# Designing a nanobody against a sugar maple RNase H domain

The target is an RNase H type-1 domain-containing protein from Acer saccharum.

Target sequence: MEDEQASEFQWKLHVDGSSNTHGSGAGIVITTPEGDAVECAMRFDFKATNNQAEYEALLAGLRVCIALGADELEIYSDSQVVVNQVLDEYQAREEHTIAYLDIAKRLLRKFKMYKIR

Starting nanobody: QVQLVESGGGLVQAGDSLRLSCAASGLTLSDYYNGWFRQAPGREREFVASILRNGTPLYGTDSVKGRFAISRDNAKNTMYLQMNSLKPEDTAVYYCAAIDVDSDDPVEKYWGQGTQVTVSS

Co-folded model of the target and the binder:
Amino acid sequence: MEDEQASEFQWKLHVDGSSNTHGSGAGIVITTPEGDAVECAMRFDFKATNNQAEYEALLAGLRVCIALGADELEIYSDSQVVVNQVLDEYQAREEHTIAYLDIAKRLLRKFKMYKIR
Amino acid sequence: QVQLVESGGGLVQAGDSLRLSCAASGLTLSDYYNGWFRQAPGREREFVASILRNGTPLYGTDSVKGRFAISRDNAKNTMYLQMNSLKPEDTAVYYCAAIDVDSDDPVEKYWGQGTQVTVSS
């Protein structure tokens, strides 16, 4: 018999969007099934809100995961707003947030299975 | 129709530099997720670098970080990978890719045929 559920997710994505006195940016860590880490970082040339930075990190991370062929992905975000909007538990009301969420949902549909916390 | 053509590979010695080019036709690179990947015999395809629509580069964390630089010339519809301080472990076939990750359609991937980079010690 196959496992009762997908075993532990083979790919992990950690995103961390931040805005501080030194600027705004995002960090992305992708863990492959072999345990290797792919680390990506970006800095914005403008002051981003924390929500905006977190969405930018999420989108960039998802695109890299898709390009690498990830199919079962566990996603970790410190932003409960982003997590709950992706889970359809919070409604996005700002135009830019609605656009981010639409893109995120389109990217998430490319995976066979995902979990976001 | 859609065509990605890599060039610039070859046989070099450790410490040398190479510049790879990826000329695209049939699509506009900046409309796609695009980047460089490599594959050595017996190994899985490895992410090297990508460039976002706004020109922001993303790099893998392995030994290529700090040694490689990705860029894109939108007017020429061409993507580049500058590789410095090459090491024997950089030996691989290098592929450029344009990947439609943002549409509602299933993911479509366009790959070049690859260019061999061989770094001797």

Numbering is sequential along each chain, without an antibody scheme. Every structure and outcome here is a computed prediction, not a laboratory measurement.

The site spans helices and a neighbouring strand. The binder's framework residues Phe37 and Phe47, with Leu58 in CDR2, cover nonpolar target residues including Cys40, Met42, Ala67 and Leu68. CDR3 lies over target Ile66 and the basic Arg63, Arg106, Arg109 and Lys110. Each variant makes its swaps on the template, meaning the best design so far.

## 1. Ile99Phe and Asp105Asn

With Ile99Phe and Asp105Asn in CDR3, the binder is expected to bind about as tightly. Phenylalanine rests on target Ala67 just as isoleucine does, finding no new partner. Position 105 keeps its backbone hydrogen bond to target Lys110, an interaction that needs no side-chain charge. The template stays.

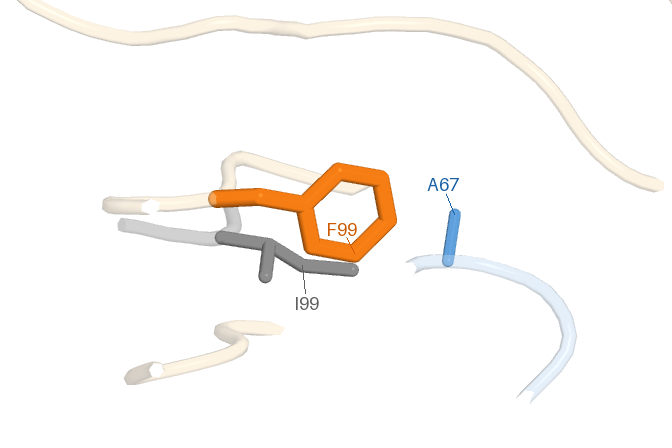
Ile99Phe beside target Ala67, with the old side chain gray, the new one orange and the target blue. In every panel, a dashed line is a polar contact in that particular model; some don't hold up in repeat predictions, and the text doesn't count them.

## 2. Asp102Arg and Asp104Glu

When Asp102Arg and Asp104Glu are applied to CDR3, predicted binding weakens sharply. In the template, Asp102 forms a salt bridge with target Arg63, and Asp104 pairs with target Arg106 and Arg109. The variant cannot be placed reliably, so its contacts are unknown, but an arginine would plausibly be repelled by this basic patch. Neither swap is kept.

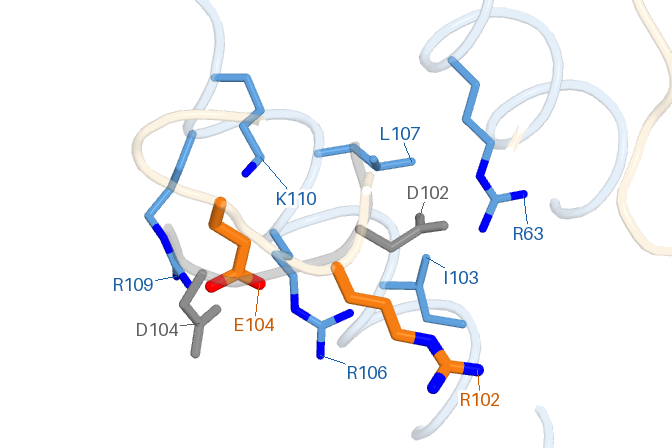
Asp102Arg and Asp104Glu, overlaid on the template's pose, near target Arg63, Arg106 and Arg109.

## 3. Val101Tyr and Asp104Glu

The predicted effect of Val101Tyr and Asp104Glu on affinity is beneficial. Tyrosine preserves valine's CDR3 packing against target Arg63, Ile66 and Leu107, and adds a hydrogen bond to the Arg63 backbone. Glu104 gives up the aspartate's salt bridges and only grazes target Lys110, while binder Tyr33 leaves target Ala67. Tyrosine seems the likelier source of the gain, though it is not tested alone. This variant becomes the template.

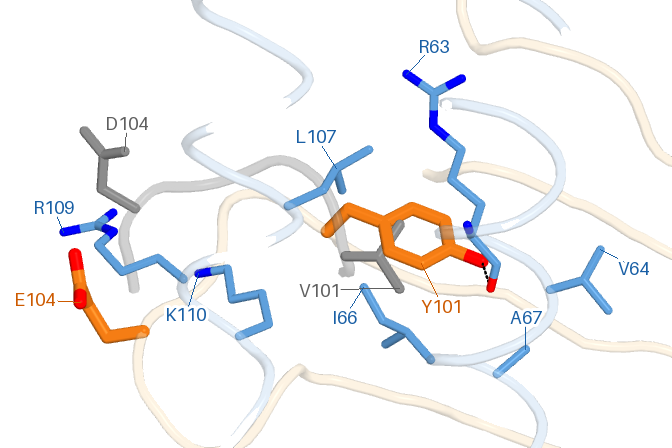
Val101Tyr and Asp104Glu with target Arg63, Ile66, Leu107 and Lys110.

## 4. Tyr33Phe and Thr56Ser

With Tyr33Phe in CDR1 and Thr56Ser in CDR2, the binder is expected to bind less tightly. Phe33 still leans on target Arg63 but, lacking a hydroxyl, loses the hydrogen bond to it. Ser56 bonds to the backbone of target Asp45, whereas threonine has no consistent contact. The loss at 33 may outweigh that gain. The template is unchanged.

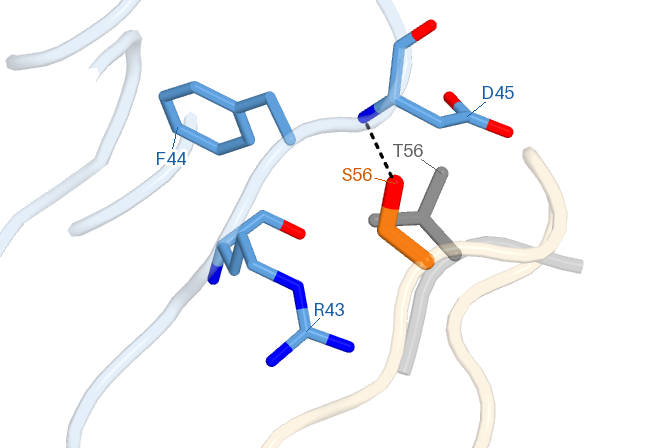
Thr56Ser near target Arg43, Phe44 and Asp45, with the old binder overlaid on the new pose.

## 5. Tyr59Arg and Tyr101Val

When Tyr59Arg in CDR2 and Tyr101Val are applied, binding is predicted to weaken. Tyr59 only brushes target Ala41, while arginine forms a salt bridge with target Glu39. Val101 loses the bond to the target's Arg63 backbone and trades target Leu107 for Ala67.

The whole binder also shifts. Its Phe37 and Phe47 lose some of their former partners, and its Arg53 approaches the like-charged target Arg63. A new salt bridge apparently does not offset all this, and the template stays.

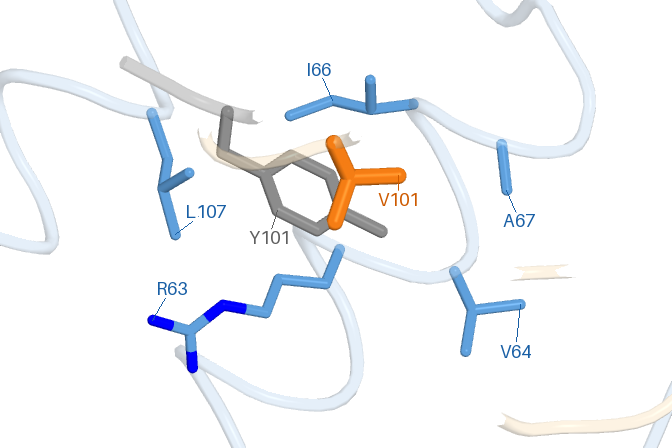
Tyr101Val among target Arg63, Ile66, Ala67 and Leu107.

## 6. Thr56Ser and Pro57Thr

The computed effect of Thr56Ser and Pro57Thr on affinity is favorable. Neither original CDR2 residue holds a lasting contact. Now Ser56 lies against target Phe44 and bonds to the target's Asp45 backbone, while Thr57 makes a main-chain hydrogen bond with the backbone of target Arg43. Proline lacks an amide hydrogen and restricts the chain, so replacing it plausibly permits strand-like pairing. Both swaps enter the template.

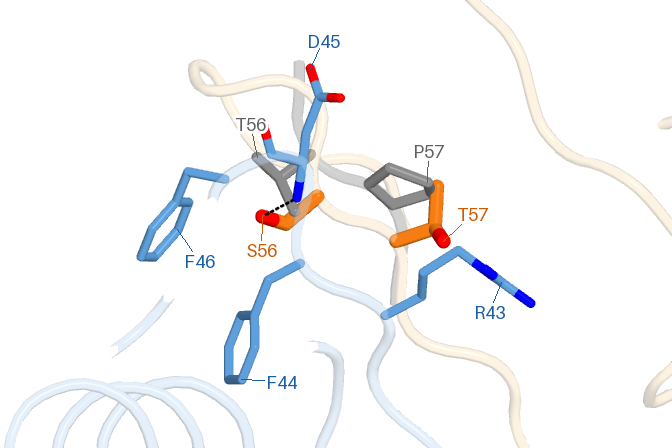
Thr56Ser and Pro57Thr along target Arg43 to Phe46, with the old binder overlaid on the new pose.

## 7. Ser56Thr and Lys109Asp

With Ser56Thr and the CDR3 swap Lys109Asp, the binder is expected to bind far less tightly. Thr56 still touches target Phe44 but loses the bond to target Asp45. Binder Lys109 lies along target Ile66 and bonds to its backbone; the short, acidic aspartate does neither. Either loss could matter, and both swaps are dropped.

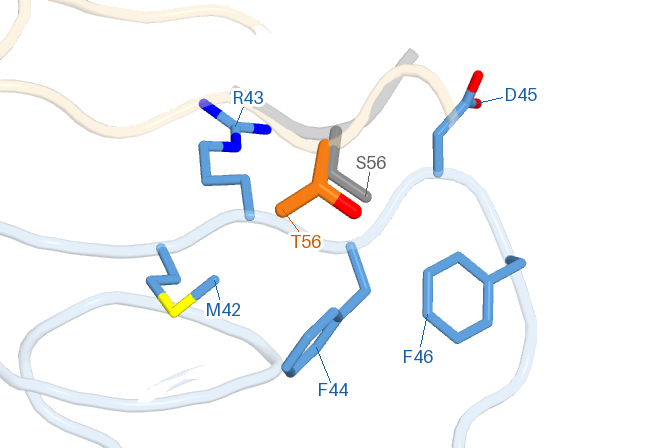
Ser56Thr beside target Phe44 and Asp45.

## 8. Gly55Asn and Tyr59Asn

When Gly55Asn and Tyr59Asn are applied to CDR2, predicted binding strengthens. Asn55 supplies a side chain to rest on target Asp45, which glycine scarcely reaches. Position 59 keeps its backbone pairing with target Ala41, and binder Thr61 gains packing against target Cys40 and Ala41. A smaller residue at 59 may let this stretch settle closer, though the swaps cannot be separated. This is the new template.

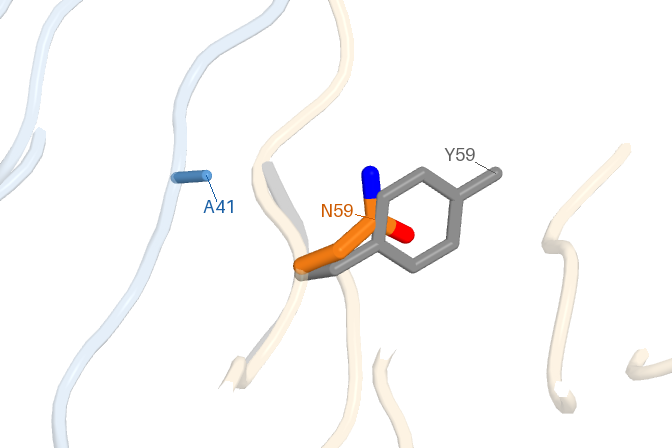
Tyr59Asn beside target Ala41.

## 9. Tyr33Asn and Leu58Glu

The predicted effect of Tyr33Asn and Leu58Glu on affinity is strongly detrimental. No dependable binding arrangement emerges. In the template, Leu58 sits in a nonpolar pocket formed by target Ile28, Cys40, Met42 and Ala60, where burying a carboxylate would probably be costly. Asn33 may also be too short to replace tyrosine against target Arg63. The template stays.

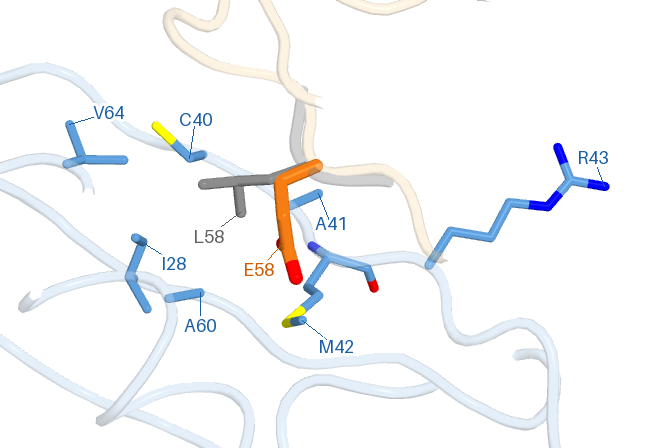
Leu58Glu, overlaid on the template's pose, among target Ile28, Cys40, Met42 and Ala60.

## 10. Ser56Thr and Tyr101Val

With Ser56Thr and Tyr101Val, much weaker binding is expected. Both positions keep their packing partners but lose their hydrogen bonds to the target backbone, at Asp45 and Arg63 respectively. Binder Lys109 also stops packing against target Ile66. Binder Asp102 and Asp105 regain polar contacts with the basic patch without rescuing the design, which suggests that the lost bonds matter. Neither swap is kept.

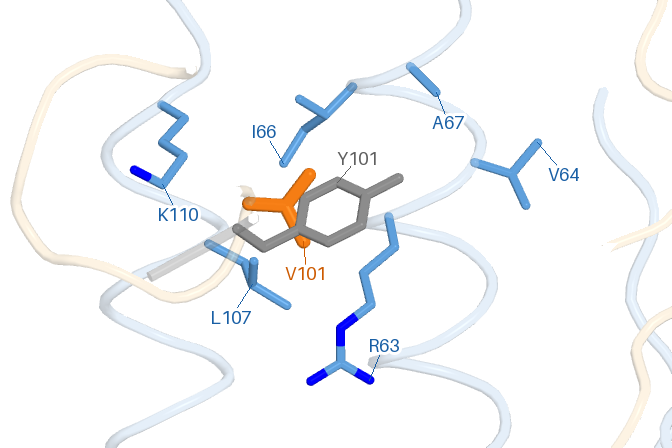
Tyr101Val with target Arg63, Ile66 and Leu107.

## 11. Leu58Tyr and Ser103Asp

When Leu58Tyr and the CDR3 swap Ser103Asp are applied, modelled binding weakens. Position 103 retains its backbone bond to target Lys110. Tyr58 touches target Met42 and Ala60 but no longer Ile28 or Cys40, and binder Ser56 loses its bond to target Asp45. The bulky ring probably fits the pocket poorly and disturbs its neighbours. The template is retained.

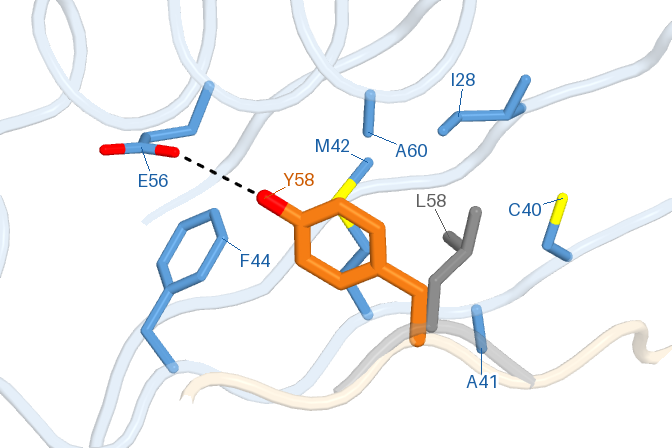
Leu58Tyr among target Ile28, Cys40, Met42 and Ala60.

## 12. Tyr33Gln and Leu58Val

The expected effect of Tyr33Gln and Leu58Val on affinity is detrimental. Gln33 touches target Arg63 without tyrosine's hydrogen bond. The shorter Val58 reaches only target Met42, presumably leaving the pocket underfilled, and binder Thr61 loses its packing against target Cys40 and Ala41. A new salt bridge from binder Asp105 to target Lys110 appears insufficient. The template stays.

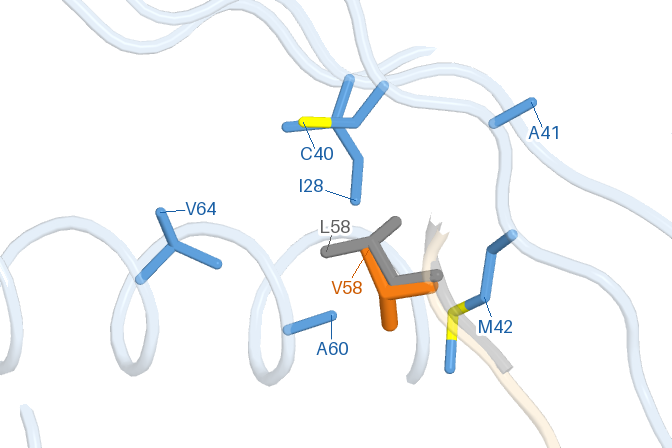
Leu58Val with target Ile28, Cys40, Met42 and Ala60.

## 13. Tyr33Arg and Ile99Thr

With Tyr33Arg and Ile99Thr, the binder is expected to bind far less tightly. Its placement is too uncertain to read contacts from. Judging by the template, Arg33 would put a positive charge beside target Arg63, and Thr99 would offer target Ala67 less nonpolar surface than isoleucine does. Both swaps are discarded.

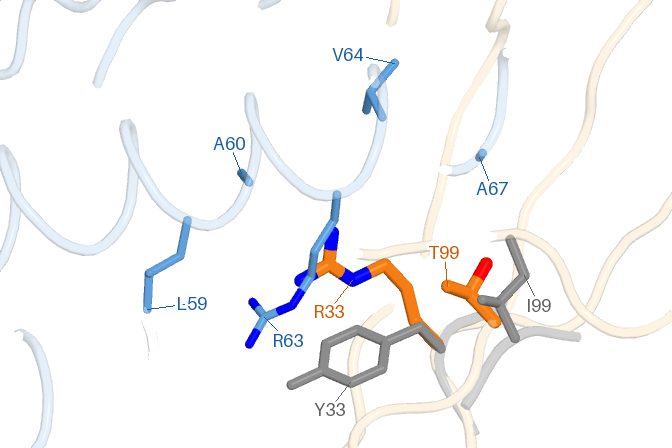
Tyr33Arg and Ile99Thr, overlaid on the template's pose, near target Arg63 and Ala67.

## 14. Leu52Thr and Val107Ile

When Leu52Thr in CDR2 and Val107Ile in CDR3 are applied, predicted binding is about unchanged. Position 52 loses only a glancing contact with target Met42. Ile107 stays against target Lys110, but neither it nor binder Lys109 now packs against target Ile66. The contacts do not explain why this costs so little. The template stays.

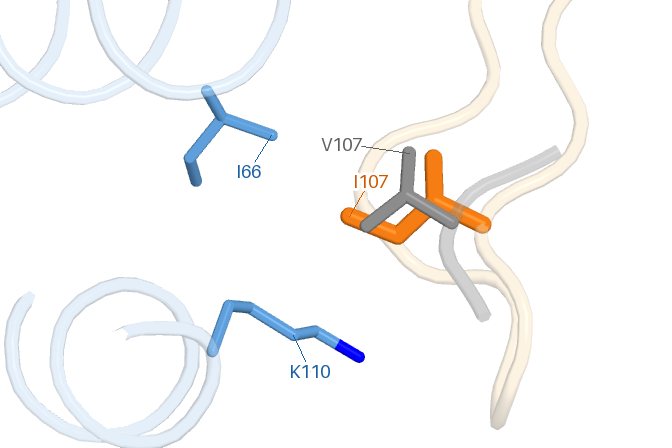
Val107Ile beside target Ile66 and Lys110.

## 15. Asn55Arg and Asn59Phe

The predicted effect of Asn55Arg and Asn59Phe on affinity is unfavorable. Arg55 rests on target Asp45 as asparagine does, without forming a salt bridge, and Phe59 keeps the backbone pairing with target Ala41. The losses lie nearby: binder Leu58 leaves target Ile28, and binder Thr61 stops packing against target Glu39 and Cys40. This fits the idea that a ring at 59 hinders close seating. Neither swap is kept.

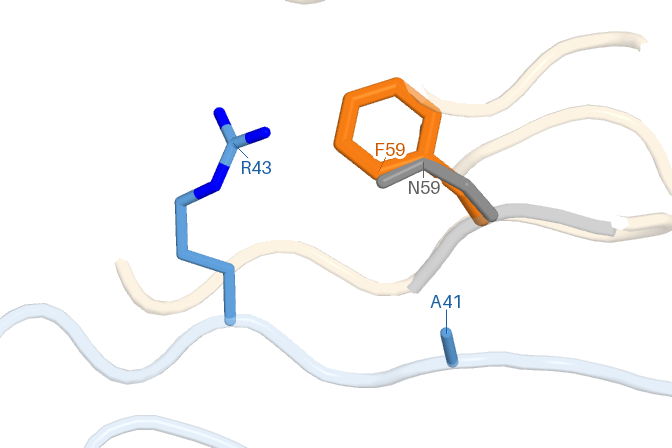
Asn59Phe near target Ala41 and Arg43.

## 16. Leu58Val and Tyr101Arg

With Leu58Val and Tyr101Arg, the binder is expected to bind about as tightly. Val58 again reaches only target Met42, and Arg101 exchanges tyrosine's contacts for a backbone bond to target Arg106. Binder Ser103 loses its bond to target Lys110.

Changes elsewhere may compensate. Binder Asp100 and Asp102 form salt bridges with target Arg63, binder Trp111 meets target Ala67, and binder Asp62 no longer sits near the like-charged target Glu39. The template is unchanged.

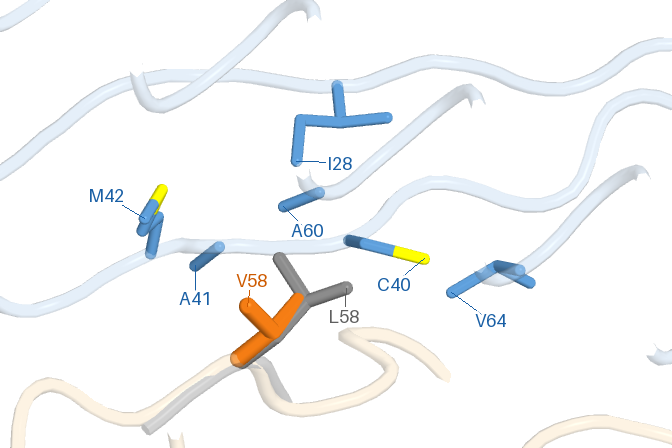
Leu58Val among target Ile28, Cys40, Met42 and Ala60.

## The resulting design

The best design overall is variant 8, carrying Gly55Asn, Thr56Ser, Pro57Thr, Tyr59Asn, Val101Tyr and Asp104Glu. It is predicted to bind far better than the starting nanobody, with moderate confidence in the modelled interface.

Final sequence: QVQLVESGGGLVQAGDSLRLSCAASGLTLSDYYNGWFRQAPGREREFVASILRNNSTLNGTDSVKGRFAISRDNAKNTMYLQMNSLKPEDTAVYYCAAIDYDSEDPVEKYWGQGTQVTVSS

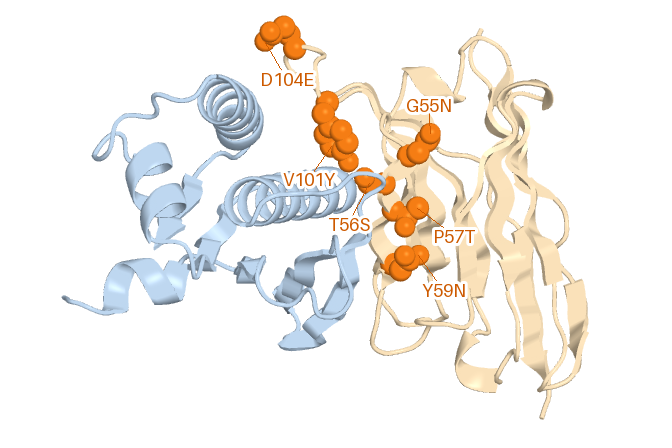
The final complex, with the target pale blue, the binder pale orange and side chains that differ from the start as orange spheres.

## What this target wants

Because swaps come in pairs, preferences at single positions are inferences. Along the target's Glu39 to Asp45 stretch, the predictions favor backbone pairing through binder positions 57, 59 and 61, with Asn55, Ser56, threonine rather than proline at 57, and a compact Asn59. Leucine at 58 fills the adjoining pocket most fully, while framework Phe37 and Phe47 cover nearby nonpolar surface.

On the helices, the predictions favor side chains that both pack and hydrogen bond: binder Tyr33 and Tyr101 at target Arg63, and binder Lys109 at target Ile66. Arginine at 101 appears tolerable when other contacts rearrange. They disfavor replacing Tyr33, a charge or ring at 58, threonine at 56, valine at 101, aspartate at 109, and arginine at 102 facing the target's basic patch.